# Mutating a minibinder against a NIPSNAP domain protein

The target is a bacterial NIPSNAP domain-containing protein.

Target sequence: MSLVVKLEDDLGERGEWVMLHAIVPGNGDSAFPLLSGIDPFGKTVFNHLQMAVFLSEWDRVKDRARDESQMEAWQKVKAMAEHCRGDRDLYLRFVGN

Starting binder: LRELFNRLKAMAEDDPKYRKLFAGPLAEIERAIEEGGSSEEDERIYETDARIMIEIIEKRRRA

The predicted pose of the binder on its target:
């Protein structure tokens, strides 16, 4: 399962992006109430108000990273979420295929 | 904003998962409404925030 994660403002794509492979919890995983709602075939957006819960769940996703590439992707998304948490004009978007 | 907030709050309270998951964000939006005097820009930002969260619940209902 691959997803593109983007940090964006209302005016369009402004920030960095990262590709994720197979580390995002699947649909219906009760251990990850927020992340399991990500649509693997569409777009899911989170606002800055949701980043506290997002980061709490994301810290637990770290155990799913199996190589350096996945660990690097995990770190980038964490940094993007922290940035989003501090800036009400930014949104964290997940784009599936 | 108040109409979107009321809708979001009702939708979240109707589902135990989202009631808990969205409690923090709902409180922050409510505080902004109660403080009054928000600019038109602030209201647009909070409306966008609320619409994002409504869409999350609606997408799950369609699944």
């Amino acid at each position: 399962m691959s997803l593109v994660v983007k940090l964006e403002d209302d005016l369009g794509e402004r920030g960095e992006w990262v590709m994720l492979h197979a580390i995002v919890p699947g649909n219906g995983d009760s251990a990850f109430p927020l992340l399991s709602g990500i649509d693997p075939f569409g777009k899911t957006v989170f606002n800055h108000l949701q980043m506290a819960v997002f980061l709490s769940e994301w810290d637990r996703v770290k155990d799913r990273a199996r190589d350096e590439s996945q660990m690097e992707a995990w770190q980038k998304v964490k940094a993007m979420a922290e940035h989003c948490r501090g800036d009400r004009d930014l949104y964290l978007r997940f784009v599936g295929n | 904003l108040r109409e979107l907030f009321n809708r979001l709050k009702a939708m979240a309270e109707d589902d135990p998962k989202y009631r808990k998951l969205f409690a923090g964000p709902l409180a922050e939006i409510e505080r902004a409404i109660e403080e009054g005097g928000s600019s038109e820009e602030d209201e647009r930002i909070y409306e966008t925030d609320a619409r994002i969260m409504i869409e999350i619940i609606e997408k799950r209902r369609r699944a």

All structures and binding outcomes here are computed predictions, with no experimental measurements behind them.

## Design 1

The starting binder is the first template, the design to beat. How does K20R+L21I+I56Y compare?

Prediction: It ranks higher and becomes the template. In helix 3, binder Ile56 touched only target Phe46. Tyr56 keeps that contact, reaches target Leu34, Gly37 and Thr44, and hydrogen bonds to the backbone of Pro33, Leu34 and Gly37. In helix 2, binder Ile21 adds target Val53 to its neighbors, while Arg20 only grazes target Pro33. Tyrosine's ring and hydroxyl plausibly suit this mix of nonpolar side chains and exposed backbone, but no mutation is isolated.

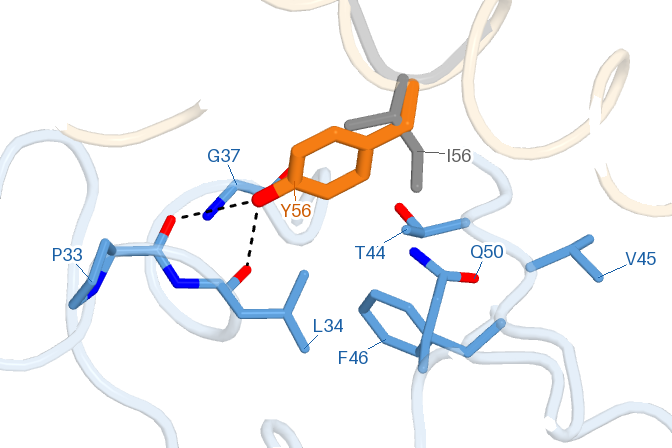
I56Y near target Pro33, Leu34, Gly37, Thr44 and Phe46, with the old side chain gray, the new one orange and target residues blue. Each close-up shows one of several predicted models, with close polar atoms joined by dashes; only those that persist from model to model count as bonds in the text.

## Design 2

What does A63Q do at the binder's C-terminus?

Prediction: The mutation is predicted to be helpful and is carried forward. Ala63 had no lasting contact, whereas the longer, polar Gln63 brushes target loop residues Asn27 and Asp39. Such light contact offers only a tentative explanation.

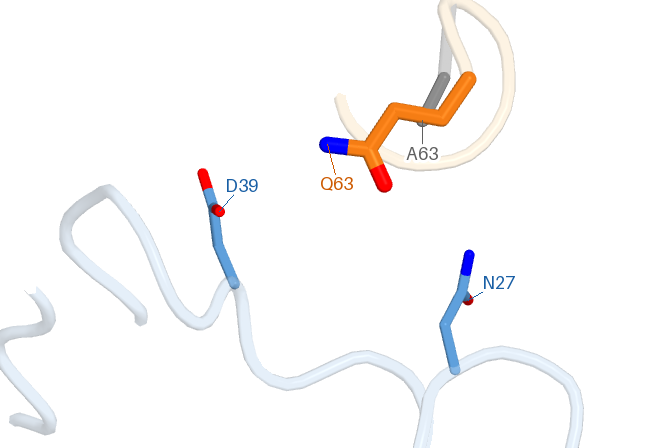
A63Q beside target Asn27 and Asp39.

## Design 3

How does D49L+R51E+Y56I, all in helix 3, fare?

Prediction: It scores far below the template, which stays. Binder Asp49 had a backbone hydrogen bond with target Asn47, Tyr56 bonded to the target backbone, and Arg51 had no regular partner. The variant cannot be placed reliably on the target. Losing the first two residues' interactions is a plausible cause, though the three effects are entangled.

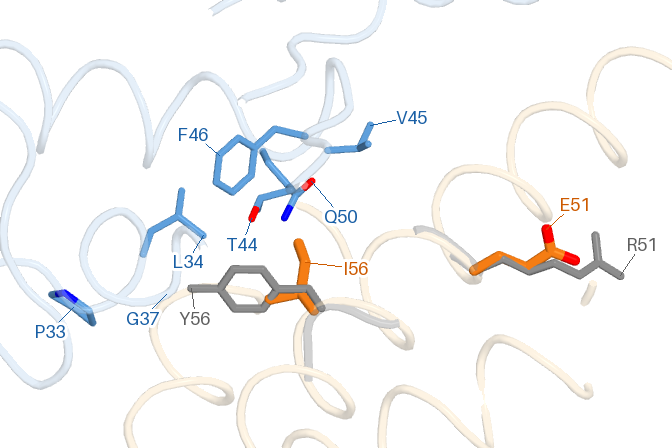
Y56I and R51E laid onto the template's pose, with target Pro33, Leu34, Gly37 and Phe46.

## Design 4

What happens with D49L alone?

Prediction: Predicted binding is far weaker, so Asp49 stays. This binder residue lay against target Asn47 and Leu49, and with leucine in its place no dependable complex emerges. Leucine is similar in size but nonpolar, which suggests that the site favors aspartate's polarity or charge.

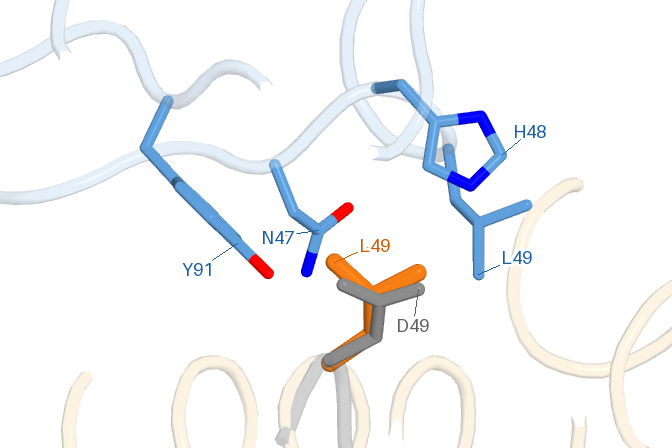
D49L laid onto the template's pose, near target Asn47, His48, Leu49 and Tyr91.

## Design 5

Where does R19A+T48S+I52S rank?

Prediction: It ranks far lower and is dropped. In helix 3, binder Thr48 rested on target Tyr91, and Ile52 on target Val45 and Tyr91, both strand residues. The smaller serines only skim the surface, while binder position 19 has no stable contact before or after. Lost nonpolar packing is the likely cause, although no single mutation can be blamed.

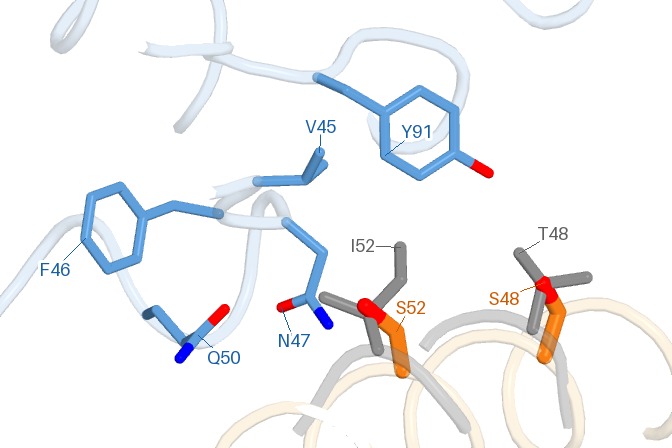
I52S and T48S facing target Val45, Asn47 and Tyr91.

## Design 6

What is the effect of M53F in helix 3?

Prediction: It is predicted to be very harmful, and the template is kept. Binder Met53 touched target Gln50; Phe53 also reaches target Asn47 and Leu49, while binder Ile21 loses target Val53. A rigid ring may fit less well here than flexible methionine, despite its wider contact.

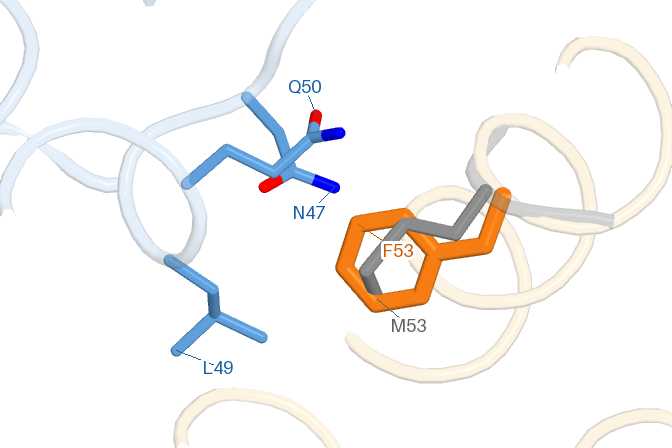
M53F beside target Asn47, Leu49 and Gln50.

## Design 7

How does helix 2 respond to I21W?

Prediction: The design scores far below the template and is set aside. Like Ile21, binder Trp21 meets target Pro33 and Leu34, but it misses Val53. Binder Tyr56 also loses its hydrogen bond to target Pro33. This nonpolar patch seems to prefer a compact aliphatic side chain.

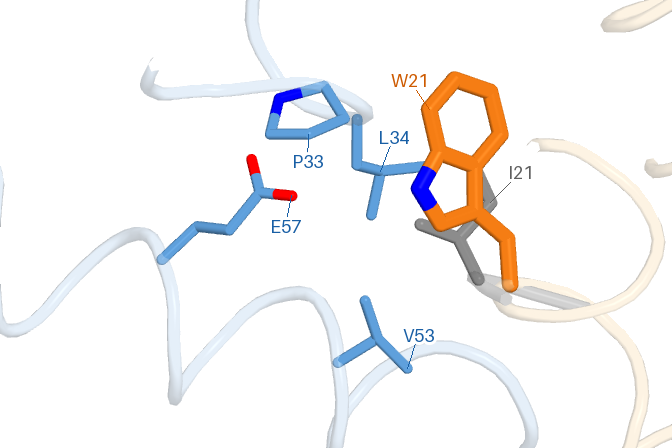
I21W among target Pro33, Leu34, Val53 and Glu57.

## Design 8

What about F22H, one position along?

Prediction: Predicted binding is stronger, making this the template. Binder Phe22 grazed target Gln50, and His22 has no persistent contact. Elsewhere, binder Tyr18, Pro25 and Ile52 gain contacts with target Pro33, Gln50 and Phe46, respectively, though binder Tyr56 loses its bond to Pro33. The benefit may be indirect, through a shift in how the helices sit.

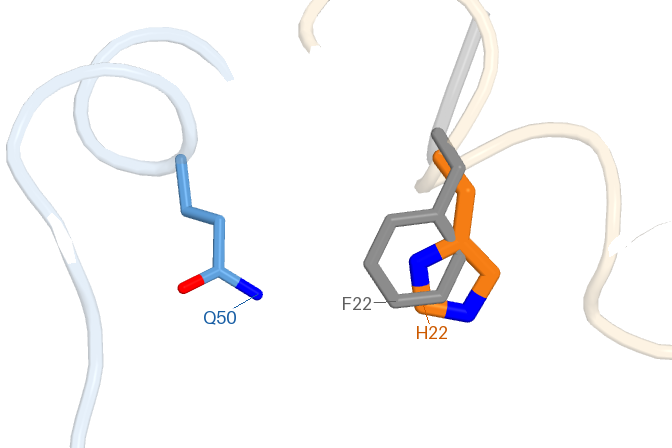
F22H near target Gln50.

## Design 9

How does D49K+Y56Q+R60K compare with the template?

Prediction: It ranks far lower and is not kept. The mutations reverse binder Asp49's charge, remove Tyr56's ring and replace Arg60, which hydrogen bonded to target Ser36 and the Pro33 backbone. No trustworthy bound arrangement results, and any of the three could contribute.

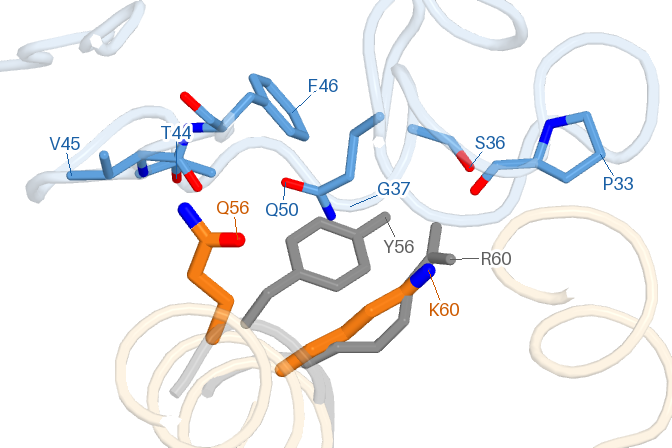
Y56Q and R60K laid onto the template's pose, with target Pro33, Ser36, Gly37 and Phe46.

## Design 10

What follows from D49S?

Prediction: The mutation is predicted to be very harmful, so the template stands. Binder Ser49 keeps the backbone hydrogen bond and packing with target Asn47 but loses target Leu49. A new salt bridge from binder Arg44 to target Asp10 does not compensate. Polarity alone appears insufficient, so aspartate's charge or shape probably matters.

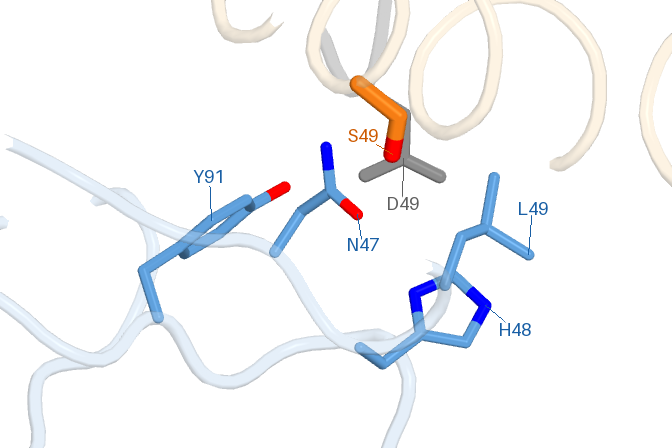
D49S beside target Asn47 and Leu49.

## Design 11

Does K59R, late in helix 3, change the ranking?

Prediction: It is predicted to be harmless, ranking about level with the template, which keeps Lys59. That lysine forms a salt bridge with target Asp39 and bonds to the target Lys43 backbone. Arg59 still touches Asp39 but bonds instead to target Thr44 and the Gly37 backbone. One set of polar interactions apparently substitutes for the other.

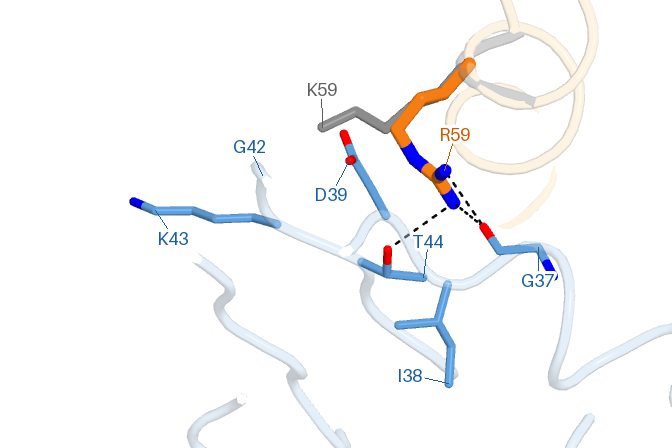
K59R near target Gly37, Asp39, Lys43 and Thr44.

## Design 12

What does S38Y do in a binder loop?

Prediction: It scores above the template and replaces it. Neither serine nor tyrosine holds a contact with the target here. Binder Gln63 gains a hydrogen bond to the target Gly37 backbone, but the contacts do not explain how the mutation helps.

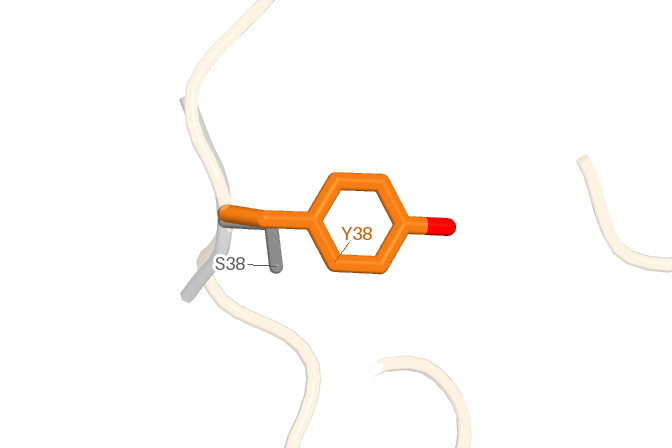
S38Y, with no target residue close enough to draw.

## Design 13

How does E28R+D49H+R60K fare?

Prediction: Predicted binding is much weaker, leaving the template unchanged. Binder Glu28 and Asp49 both leaned on target Leu49, and binder Arg60 bonded to target Pro33 and Ser36. The variant has no reliable placement. Designs 4 and 10 suggest that losing Asp49 could suffice, so the other mutations cannot be judged.

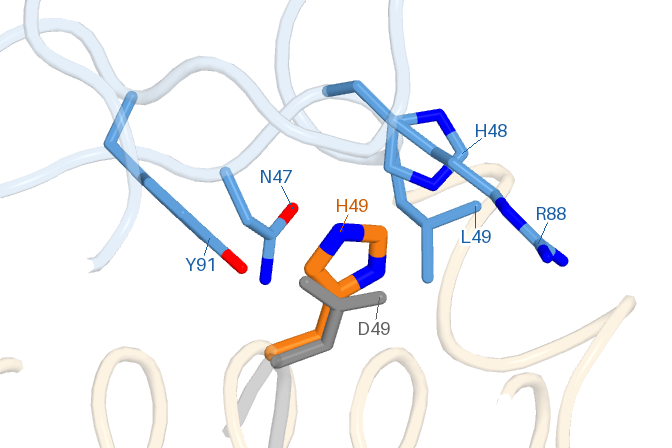
D49H laid onto the template's pose, near target Asn47, His48 and Leu49.

## Design 14

What is the effect of P25F in helix 2?

Prediction: It ranks far lower, and Pro25 stays. This binder proline nestled against Leu49 and Gln50 on a target helix; with phenylalanine, the binding geometry is uncertain. The large ring may not fit where the helices meet.

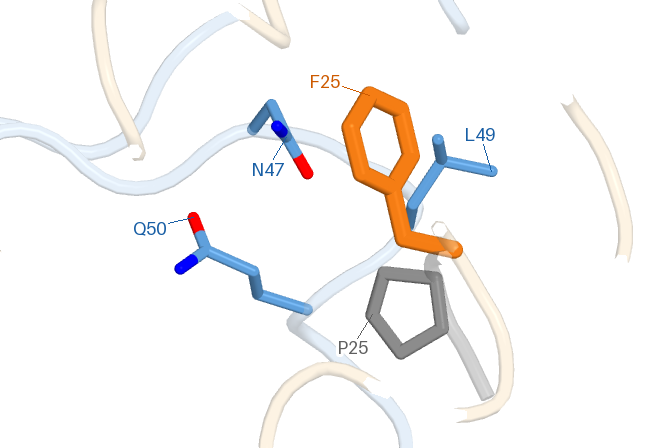
P25F laid onto the template's pose, beside target Asn47, Leu49 and Gln50.

## Design 15

Where does D42N+D49Y+K59S rank?

Prediction: It scores far below the template and is discarded. Binder Asp42 and Lys59 formed salt bridges with target Arg88 and Asp39, respectively. Both binder charges disappear, bulky tyrosine replaces Asp49, and no convincing complex is modelled. The change at position 49 might account for this alone, leaving the bridges' value unresolved.

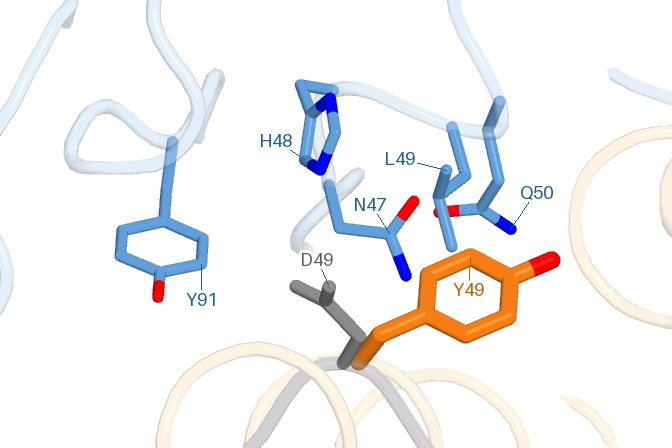
D49Y laid onto the template's pose, near target Asn47, Leu49 and Tyr91.

## Design 16

What happens with P25L?

Prediction: It is predicted to be very harmful, and the template is retained. Binder Pro25 contacted target Leu49 and Gln50, whereas the leucine variant cannot be positioned with confidence. Together with Design 14, this suggests a need for proline's compactness or its effect on helix shape.

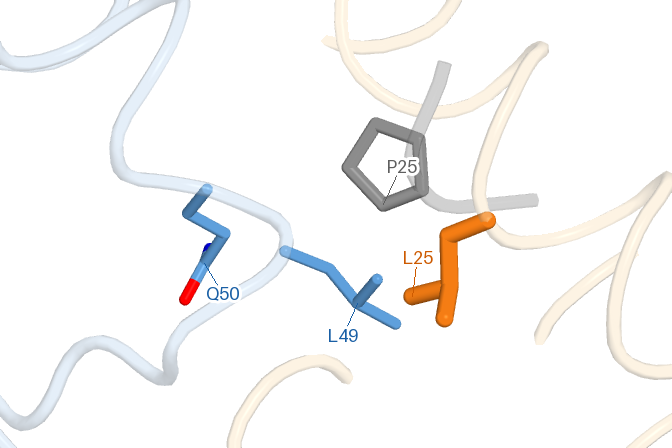
P25L laid onto the template's pose, beside target Leu49 and Gln50.

## What the predictions favor

Design 12 is the best overall. It carries K20R+L21I+F22H+S38Y+I56Y+A63Q, ranks far above the start and has a confidently predicted interface.

Final binder: LRELFNRLKAMAEDDPKYRRIHAGPLAEIERAIEEGGYSEEDERIYETDARIMIEYIEKRRRQ

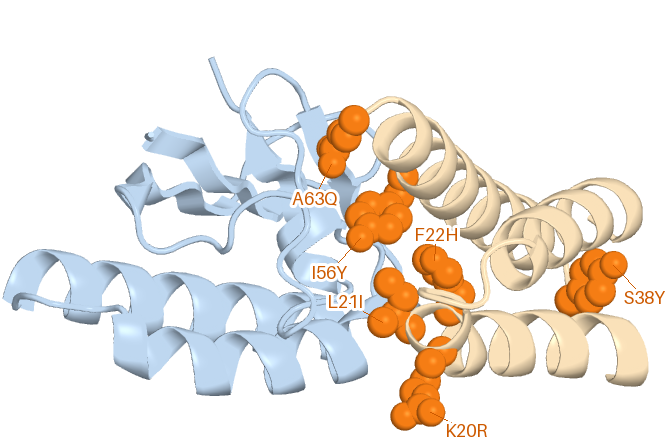
The final complex, with the target pale blue, the binder pale orange and side chains that differ from the start as orange spheres.

Binder helix 3 carries most of the interface. The predictions favor aspartate at position 49, against target Asn47 and Leu49; every design replacing it ranks far lower. Evidence from combined mutations also supports binder Thr48 and Ile52 on the target's strands, and Tyr56 for both packing and backbone hydrogen bonds. Position 53 prefers methionine to phenylalanine, and position 59 accepts lysine or arginine beside target Asp39. Binder Asp42 and Arg60 add polar contacts whose separate worth is untested.

In binder helix 2, the predictions favor compact nonpolar residues, Ile21 and Pro25. Binder His22, Tyr38 and Gln63 each help despite little or no direct contact. The changes to avoid are replacing Asp49, adding bulk at binder positions 21, 25 or 53, and probably shrinking positions 48 and 52 together.